Reshaping a nanobody against a LysR family regulator

Oily side chains gain from being buried, while charges and backbone groups need partners when they lose their water. This site on a LysR family transcriptional regulator from Pseudomonadota posed both problems, with helices mixing leucine, isoleucine and valine with charged residues beside a short loop.

Target sequence: MDIVDELKAFVATARTGSFTAGAEQLGVSNRLTSKYVAELEARLGARLLQRTTRKVGLAPGGEDLLARAPAVLDG

Starting nanobody: QVQLVESGGALVQPGGSLRLSCAASGFTSDLYVMRWYRQAPGKEREWVAGMLYIVGFTSYEDSVKGRFTISRDDARNTVYLQMNSLKPEDTAVYYCNVDSSGDYWGQGTQVTVSS

In silico complex, binder last:
Amino acid sequence: MDIVDELKAFVATARTGSFTAGAEQLGVSNRLTSKYVAELEARLGARLLQRTTRKVGLAPGGEDLLARAPAVLDG
Amino acid sequence: QVQLVESGGALVQPGGSLRLSCAASGFTSDLYVMRWYRQAPGKEREWVAGMLYIVGFTSYEDSVKGRFTISRDDARNTVYLQMNSLKPEDTAVYYCNVDSSGDYWGQGTQVTVSS
């Protein structure tokens, strides 16, 4: 599993607020998008998304990562 | 060839501080995860902290949050683990690990917290 793909899946899901919308943006399945984010969380040892409501939101670690990741992905 | 060299392990008193270093060489990529693990005698190796290197994102196991801080020096390709308020339970061999296109480990540095 490629960490670049994992980061892209996280950013798309965080910006859109849903795994479905994020998956559409990436051109992959909802299942694969969810798997990428779960693998990133495992790799980093941190929760990035908050799933306490119907919407997907950011945990504190996710807010920090979202602030940092786009610059690296654009580079 | 990727190489990781840990240093800085020592004997310290409870409540003391240490700074561990993990010097990395042989990398050409900036995007990887650097982790610290530790292993006490007779126990399984456990994750302590991680950093997504060029991004600068850091994370910590609950029992070390607020006491340990991971940081980096890009010029030296080195990651540090600052360990404060050390407890006897922190006694272990500490290992540096890099997760990239392969899984790479250093040989470890011994930390002993004892009065």

All structures and outcomes were computed rather than measured, with each change judged from its predicted interface. Numbering is sequential along each chain, rather than by an antibody scheme, and every replacement was in the nanobody.

The first candidate was L31F/S100G. L31 in CDR1 rested on target I3 and L7, while S100 in CDR3 had no steady contact. Here the pair raised predicted binding and was kept. F31 reached target V4, L7 and V72, and G100 grazed I3 and R43. The ring may have bridged the nonpolar surfaces better, although neither replacement was tested alone.

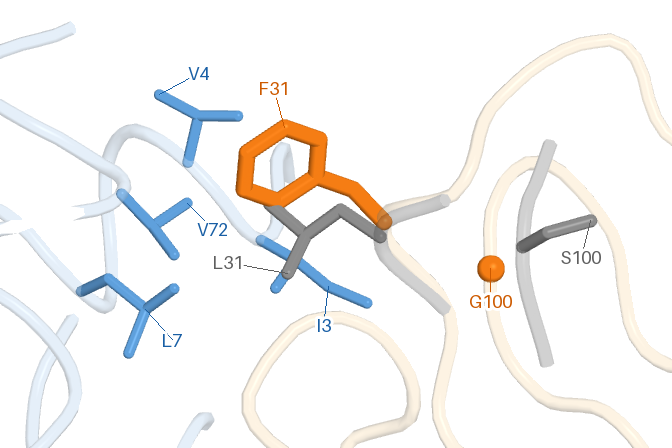
L31F/S100G near target I3, V4, L7 and V72, with old side chains gray, new ones orange and target residues blue. In every panel, a dashed line is a polar contact in that particular model; the discussion ignores those that don't recur across predictions.

F57R/S59N altered CDR2, where F57 lay against target L44, A46, G61, D64 and L65, and S59 hydrogen-bonded to the L44 backbone. The predicted effect on binding was strongly unfavorable. No reliable pose emerged, possibly because a charge had entered a largely nonpolar patch.

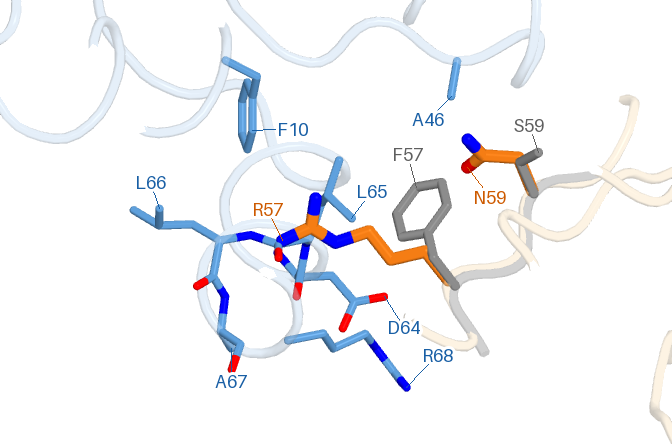
F57R/S59N overlaid on the earlier pose, near target A46, D64 and L65.

F57I/D99L replaced the same ring along with D99, which formed a salt bridge with target R43. This binder was predicted to be far looser than the best design so far and could not be placed confidently. Losing both aromatic packing and a charge pair was a plausible cause.

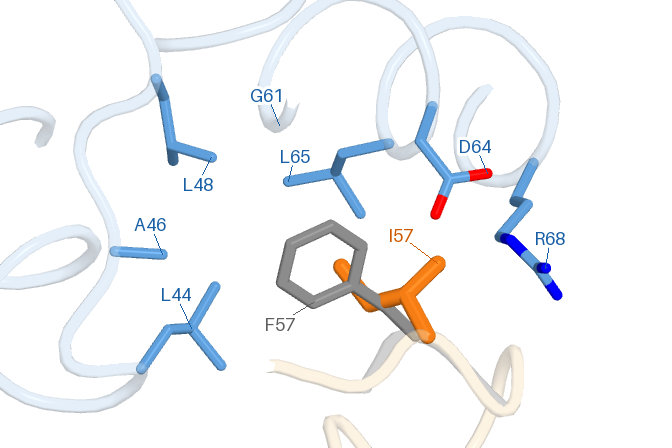
F57I overlaid on the earlier pose, near target L44, A46 and L65.

F31I/D99Y changed the ring on target V4, L7 and V72 and the acid paired with target R43. Once it was introduced, the modelled binder became much weaker. I31 touched target I3, V4 and V72, while Y99 lay against D2, I3 and R43 and hydrogen-bonded to R43 and the M1 backbone. Binder V33 shifted from target R43 to I3. The new contacts apparently could not compensate for the ring and salt bridge.

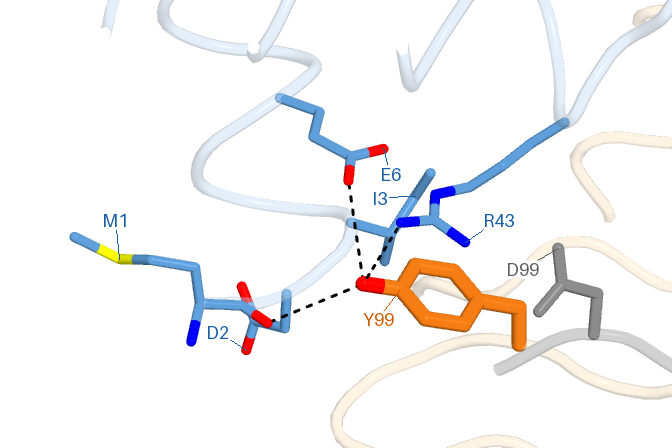
D99Y near target M1, D2, I3 and R43.

Y32L/L52N/G100E involved L52, which rested on target L7, and two peripheral residues: Y32 grazed target I3, and G100 grazed I3 and R43. Here the combination sharply lowered predicted binding and left the pose uncertain. A polar amide beside target L7 may have contributed.

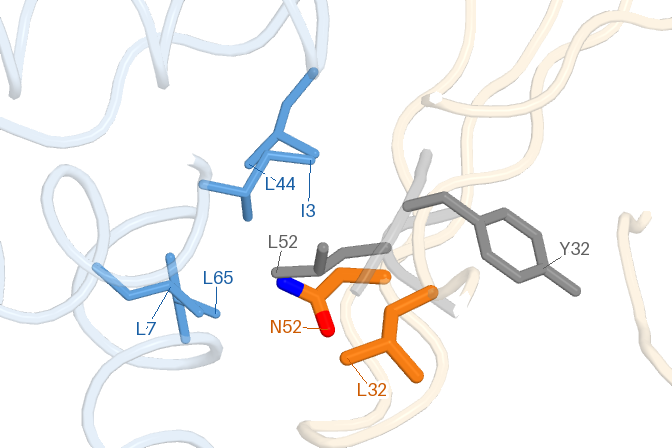
L52N and Y32L overlaid on the earlier pose, near target I3 and L7.

V33K/R35K/F57N replaced V33, which lay on target R43 and L44, R35, then only brushing target A42 and R43, and the F57 ring. The computed verdict was strongly unfavorable, with no dependable pose. Making nonpolar contact residues charged or polar probably made them costlier to bury.

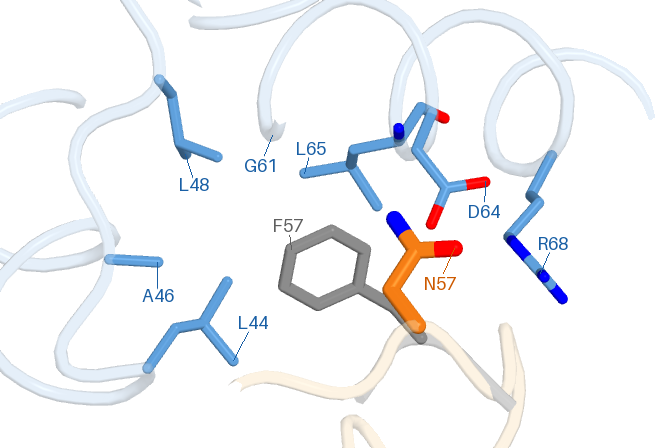
F57N overlaid on the earlier pose, near target L44, A46 and L65.

Y32D changed only the tyrosine that grazed target I3. The binder was expected to be far looser than the best design so far. D32 made no steady contact, but so small a loss did not explain the result. The tyrosine may have supported the shape of CDR1.

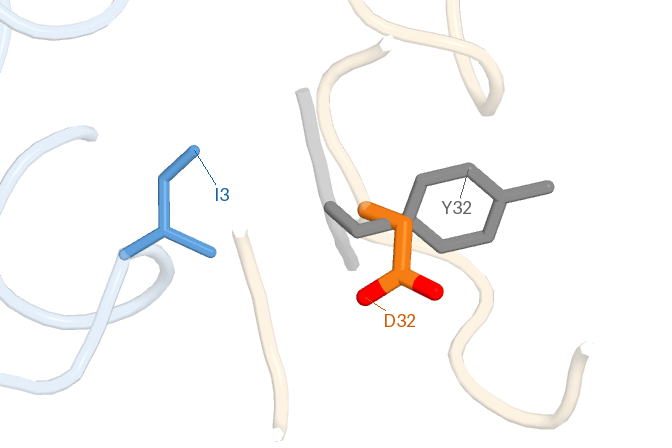
Y32D near target I3.

F57L exchanged the ring lying between the target's loop and L65 for an aliphatic side chain. With it in place, the modelled binder became neither tighter nor weaker, and F57 stayed. L57 held target L44, D64 and L65 but lost A46 and G61. Elsewhere, binder F31 and S59 gained packing while V33 and L52 lost some. Leucine seemed to supply enough nonpolar bulk.

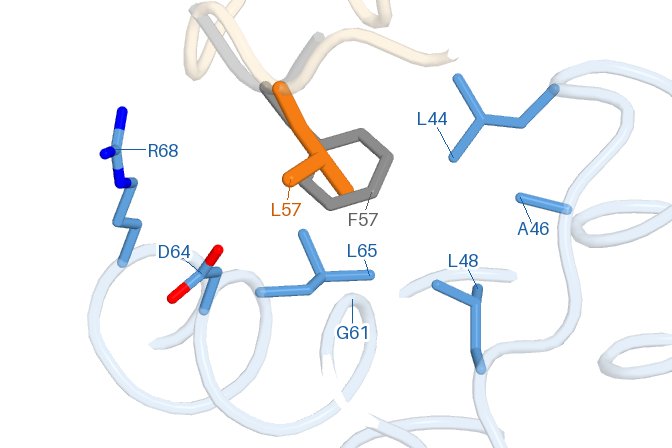
F57L near target L44, D64 and L65.

V55T altered a CDR2 residue that lay against target R68 and V72 and hydrogen-bonded to R68 through its own backbone. Here the replacement raised predicted binding and was carried forward. T55 kept those contacts and added target L65, while binder F31 picked up I3. Threonine has nearly the shape of valine, and its hydroxyl may have better suited the neighboring arginine.

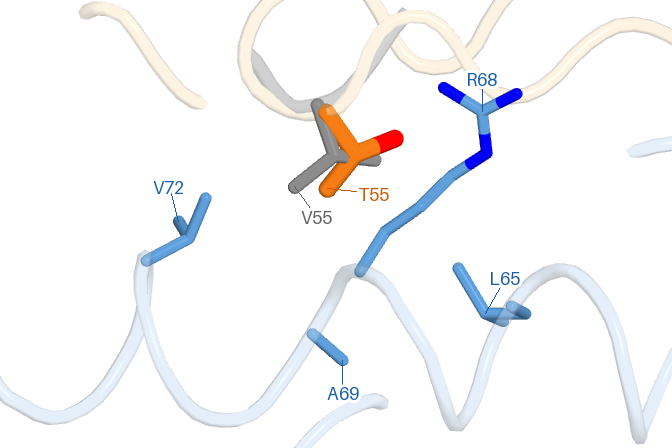
V55T near target L65, R68 and V72.

F57I, this time alone, replaced the ring on target L44, A46, G61, D64 and L65. Its predicted effect was unfavorable. I57 touched target D64, L65 and R68, and both it and binder V33 lost L44. Since leucine had been tolerated, shape probably mattered: isoleucine branches closer to the backbone.

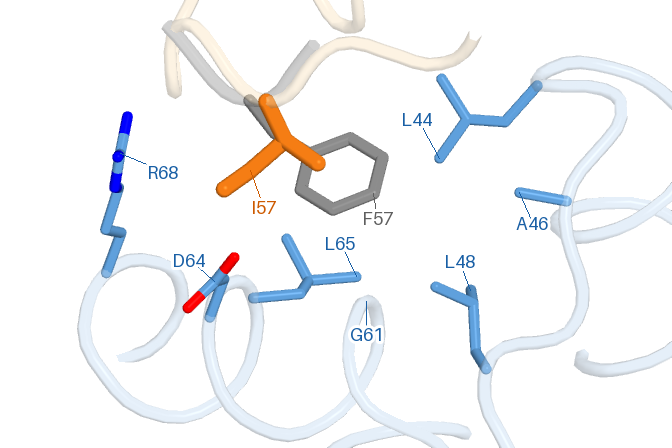
F57I near target L44, D64, L65 and R68.

V33I/F57I/S59T combined that replacement with changes to V33, on target R43 and L44, and S59, bonded to the target L44 backbone. The prediction was a far looser binder than the best design so far. I33 kept its partners, T59 kept its bond and added packing on target L44 and A46, and I57 again shifted toward R68. These contacts did not explain the size of the drop.

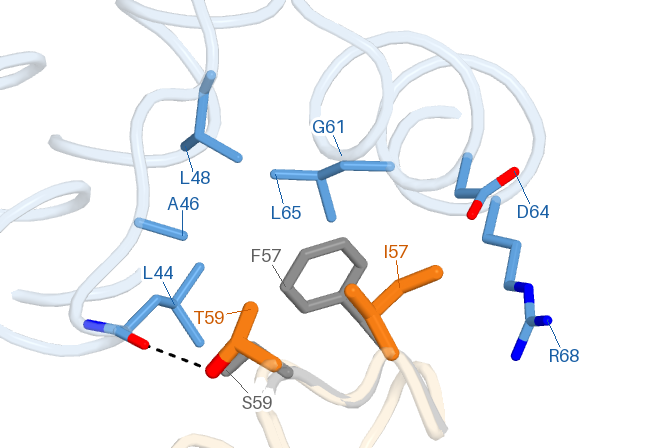
F57I and S59T near target L44, A46 and R68.

F31A/T55V/G100S removed a ring then resting on target I3 and V4, and reverted both T55, on target L65, R68 and V72, and the peripheral G100. Once these were introduced, the modelled binder became much weaker. A31 and S100 only skimmed the target, and V55 retained just V72. Lost packing and the lost bond to target R68 were likely causes.

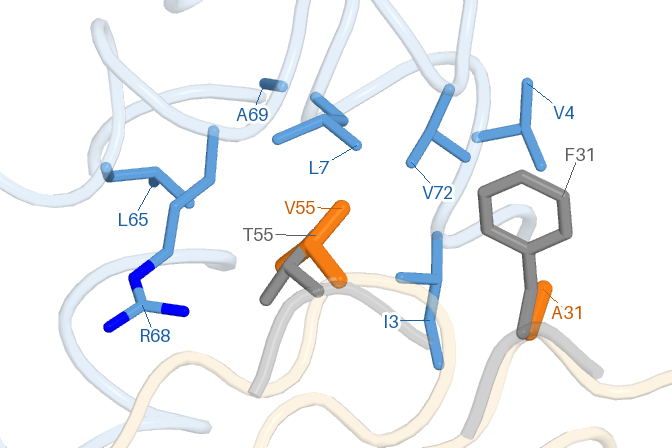
T55V and F31A near target I3, V4, R68 and V72.

F31L/R35Y/S59D changed the same ring together with R35 and S59, which hydrogen-bonded to the target backbone at R43 and L44, respectively. Here predicted binding fell steeply, and no trustworthy pose remained. Aspartate normally cannot donate a hydrogen bond as serine does, which may have been part of the cost.

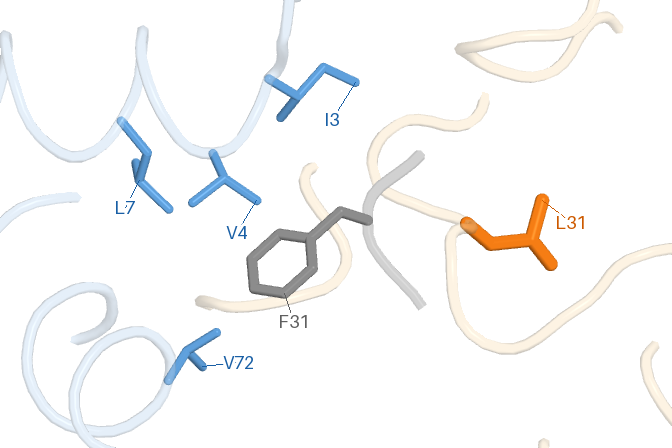
F31L overlaid on the earlier pose, near target I3, V4 and V72.

M34L/I54A/D103E involved I54, which lay on target V72, and two residues without steady target contact. The computed verdict was favorable, and all three were kept. A54 merely brushed V72, while L34 and E103 still had no steady partners. The contacts did not explain the gain, which might have reflected eased crowding or altered loop support.

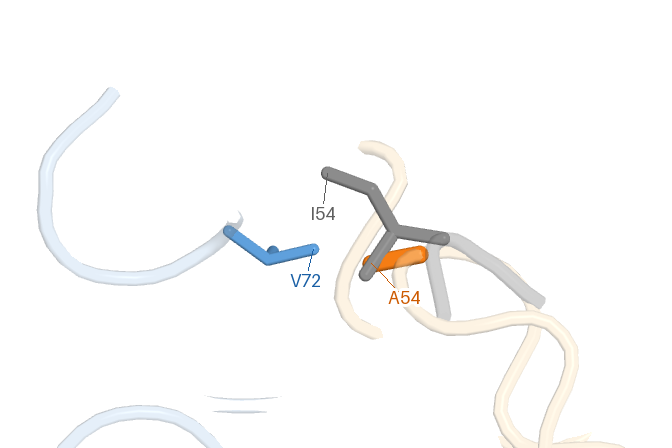
I54A near target V72.

A54W put a large ring in place of the alanine brushing target V72. This binder was predicted to be far looser than the best design so far. W54 reached target L7 and V72, but binder F31 lost I3 and V72, and binder L52 lost L7. The tryptophan seemed to displace its own neighbors.

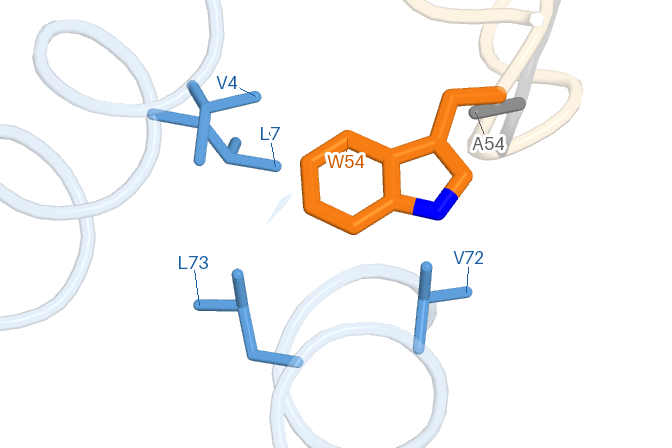
A54W near target V4, L7 and V72.

G56N/F57S changed a glycine grazing target R68 and the F57 ring, whose patch now included target L48. With both introduced, the modelled binder became much weaker and had no reliable pose. Serine was probably too small and polar for the patch, and losing glycine may have strained CDR2.

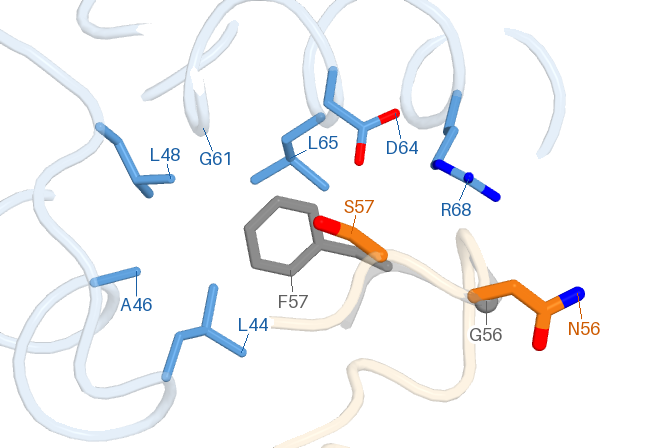
G56N/F57S overlaid on the earlier pose, near target L44, L48, L65 and R68.

F31L/G56K/D99M replaced the ring on target I3, V4 and V72, the glycine beside target R68 and the acid paired with target R43. Here expected binding dropped sharply, leaving the placement uncertain. Adding a positive charge and removing a negative one, each near an arginine, plausibly contributed.

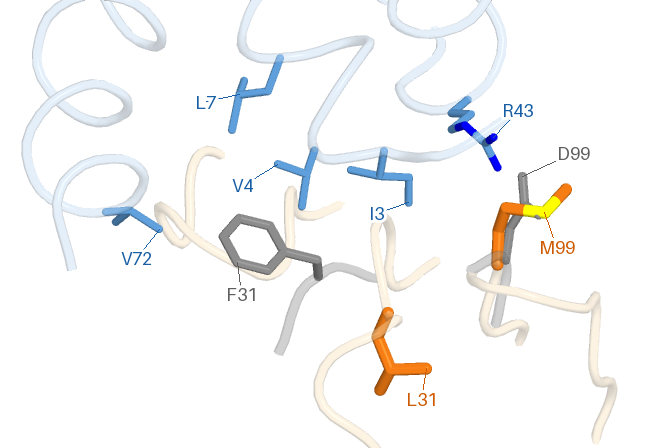
F31L and D99M overlaid on the earlier pose, near target I3, V4, R43 and V72.

R35F/F57E/S59G changed the side chains bonded to the target backbone at R43 and L44, plus the ring on target L44 and L65. The prediction was strongly unfavorable, with no dependable pose. Removing hydrogen-bonding groups while putting an acid near target D64 was a likely reason.

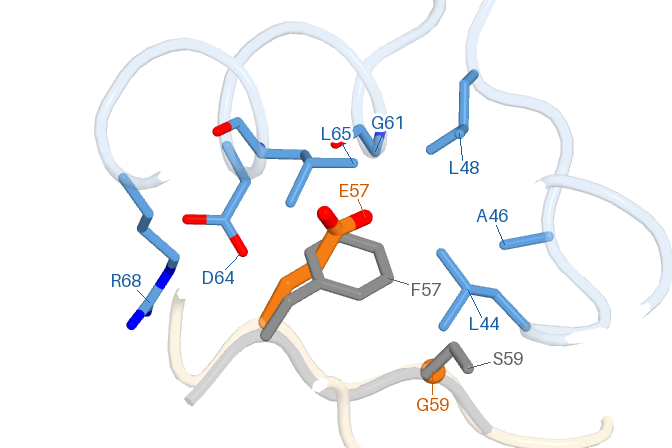
F57E and S59G overlaid on the earlier pose, near target L44, D64 and L65.

The best design overall carried L31F/M34L/I54A/V55T/S100G/D103E. It had a confidently modelled interface and was predicted to bind far better than the start.

Final nanobody: QVQLVESGGALVQPGGSLRLSCAASGFTSDFYVLRWYRQAPGKEREWVAGMLYATGFTSYEDSVKGRFTISRDDARNTVYLQMNSLKPEDTAVYYCNVDGSGEYWGQGTQVTVSS

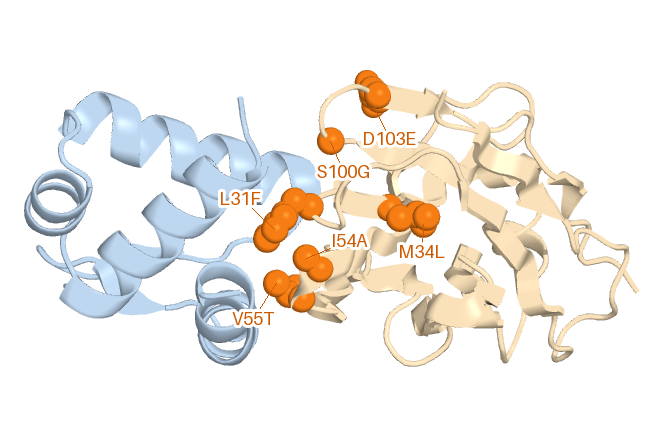
The final complex, with the target pale blue, the binder pale orange and side chains that differ from the start as orange spheres.

The predictions favored a binder with well-shaped nonpolar side chains on two target patches. One, around I3, V4 and V72, took phenylalanine at binder position 31, although that position was never varied alone. The other, around L44 and L65, took phenylalanine or leucine at 57 in preference to isoleucine. Binder V33, W47 and L52 completed the packing, and threonine suited 55, beside target R68. The favored designs also kept polar anchors: D99 paired with target R43, and R35 and S59 near the target backbone.

The predictions argued against tryptophan at binder position 54 and aspartate in place of Y32. On the less direct evidence of combined replacements, they also disfavored polar or charged residues at 57, giving up G56 and removing the polar anchors. Extra contacts brought no predicted benefit when they came at the cost of the salt bridge or crowded out F31 and L52 together.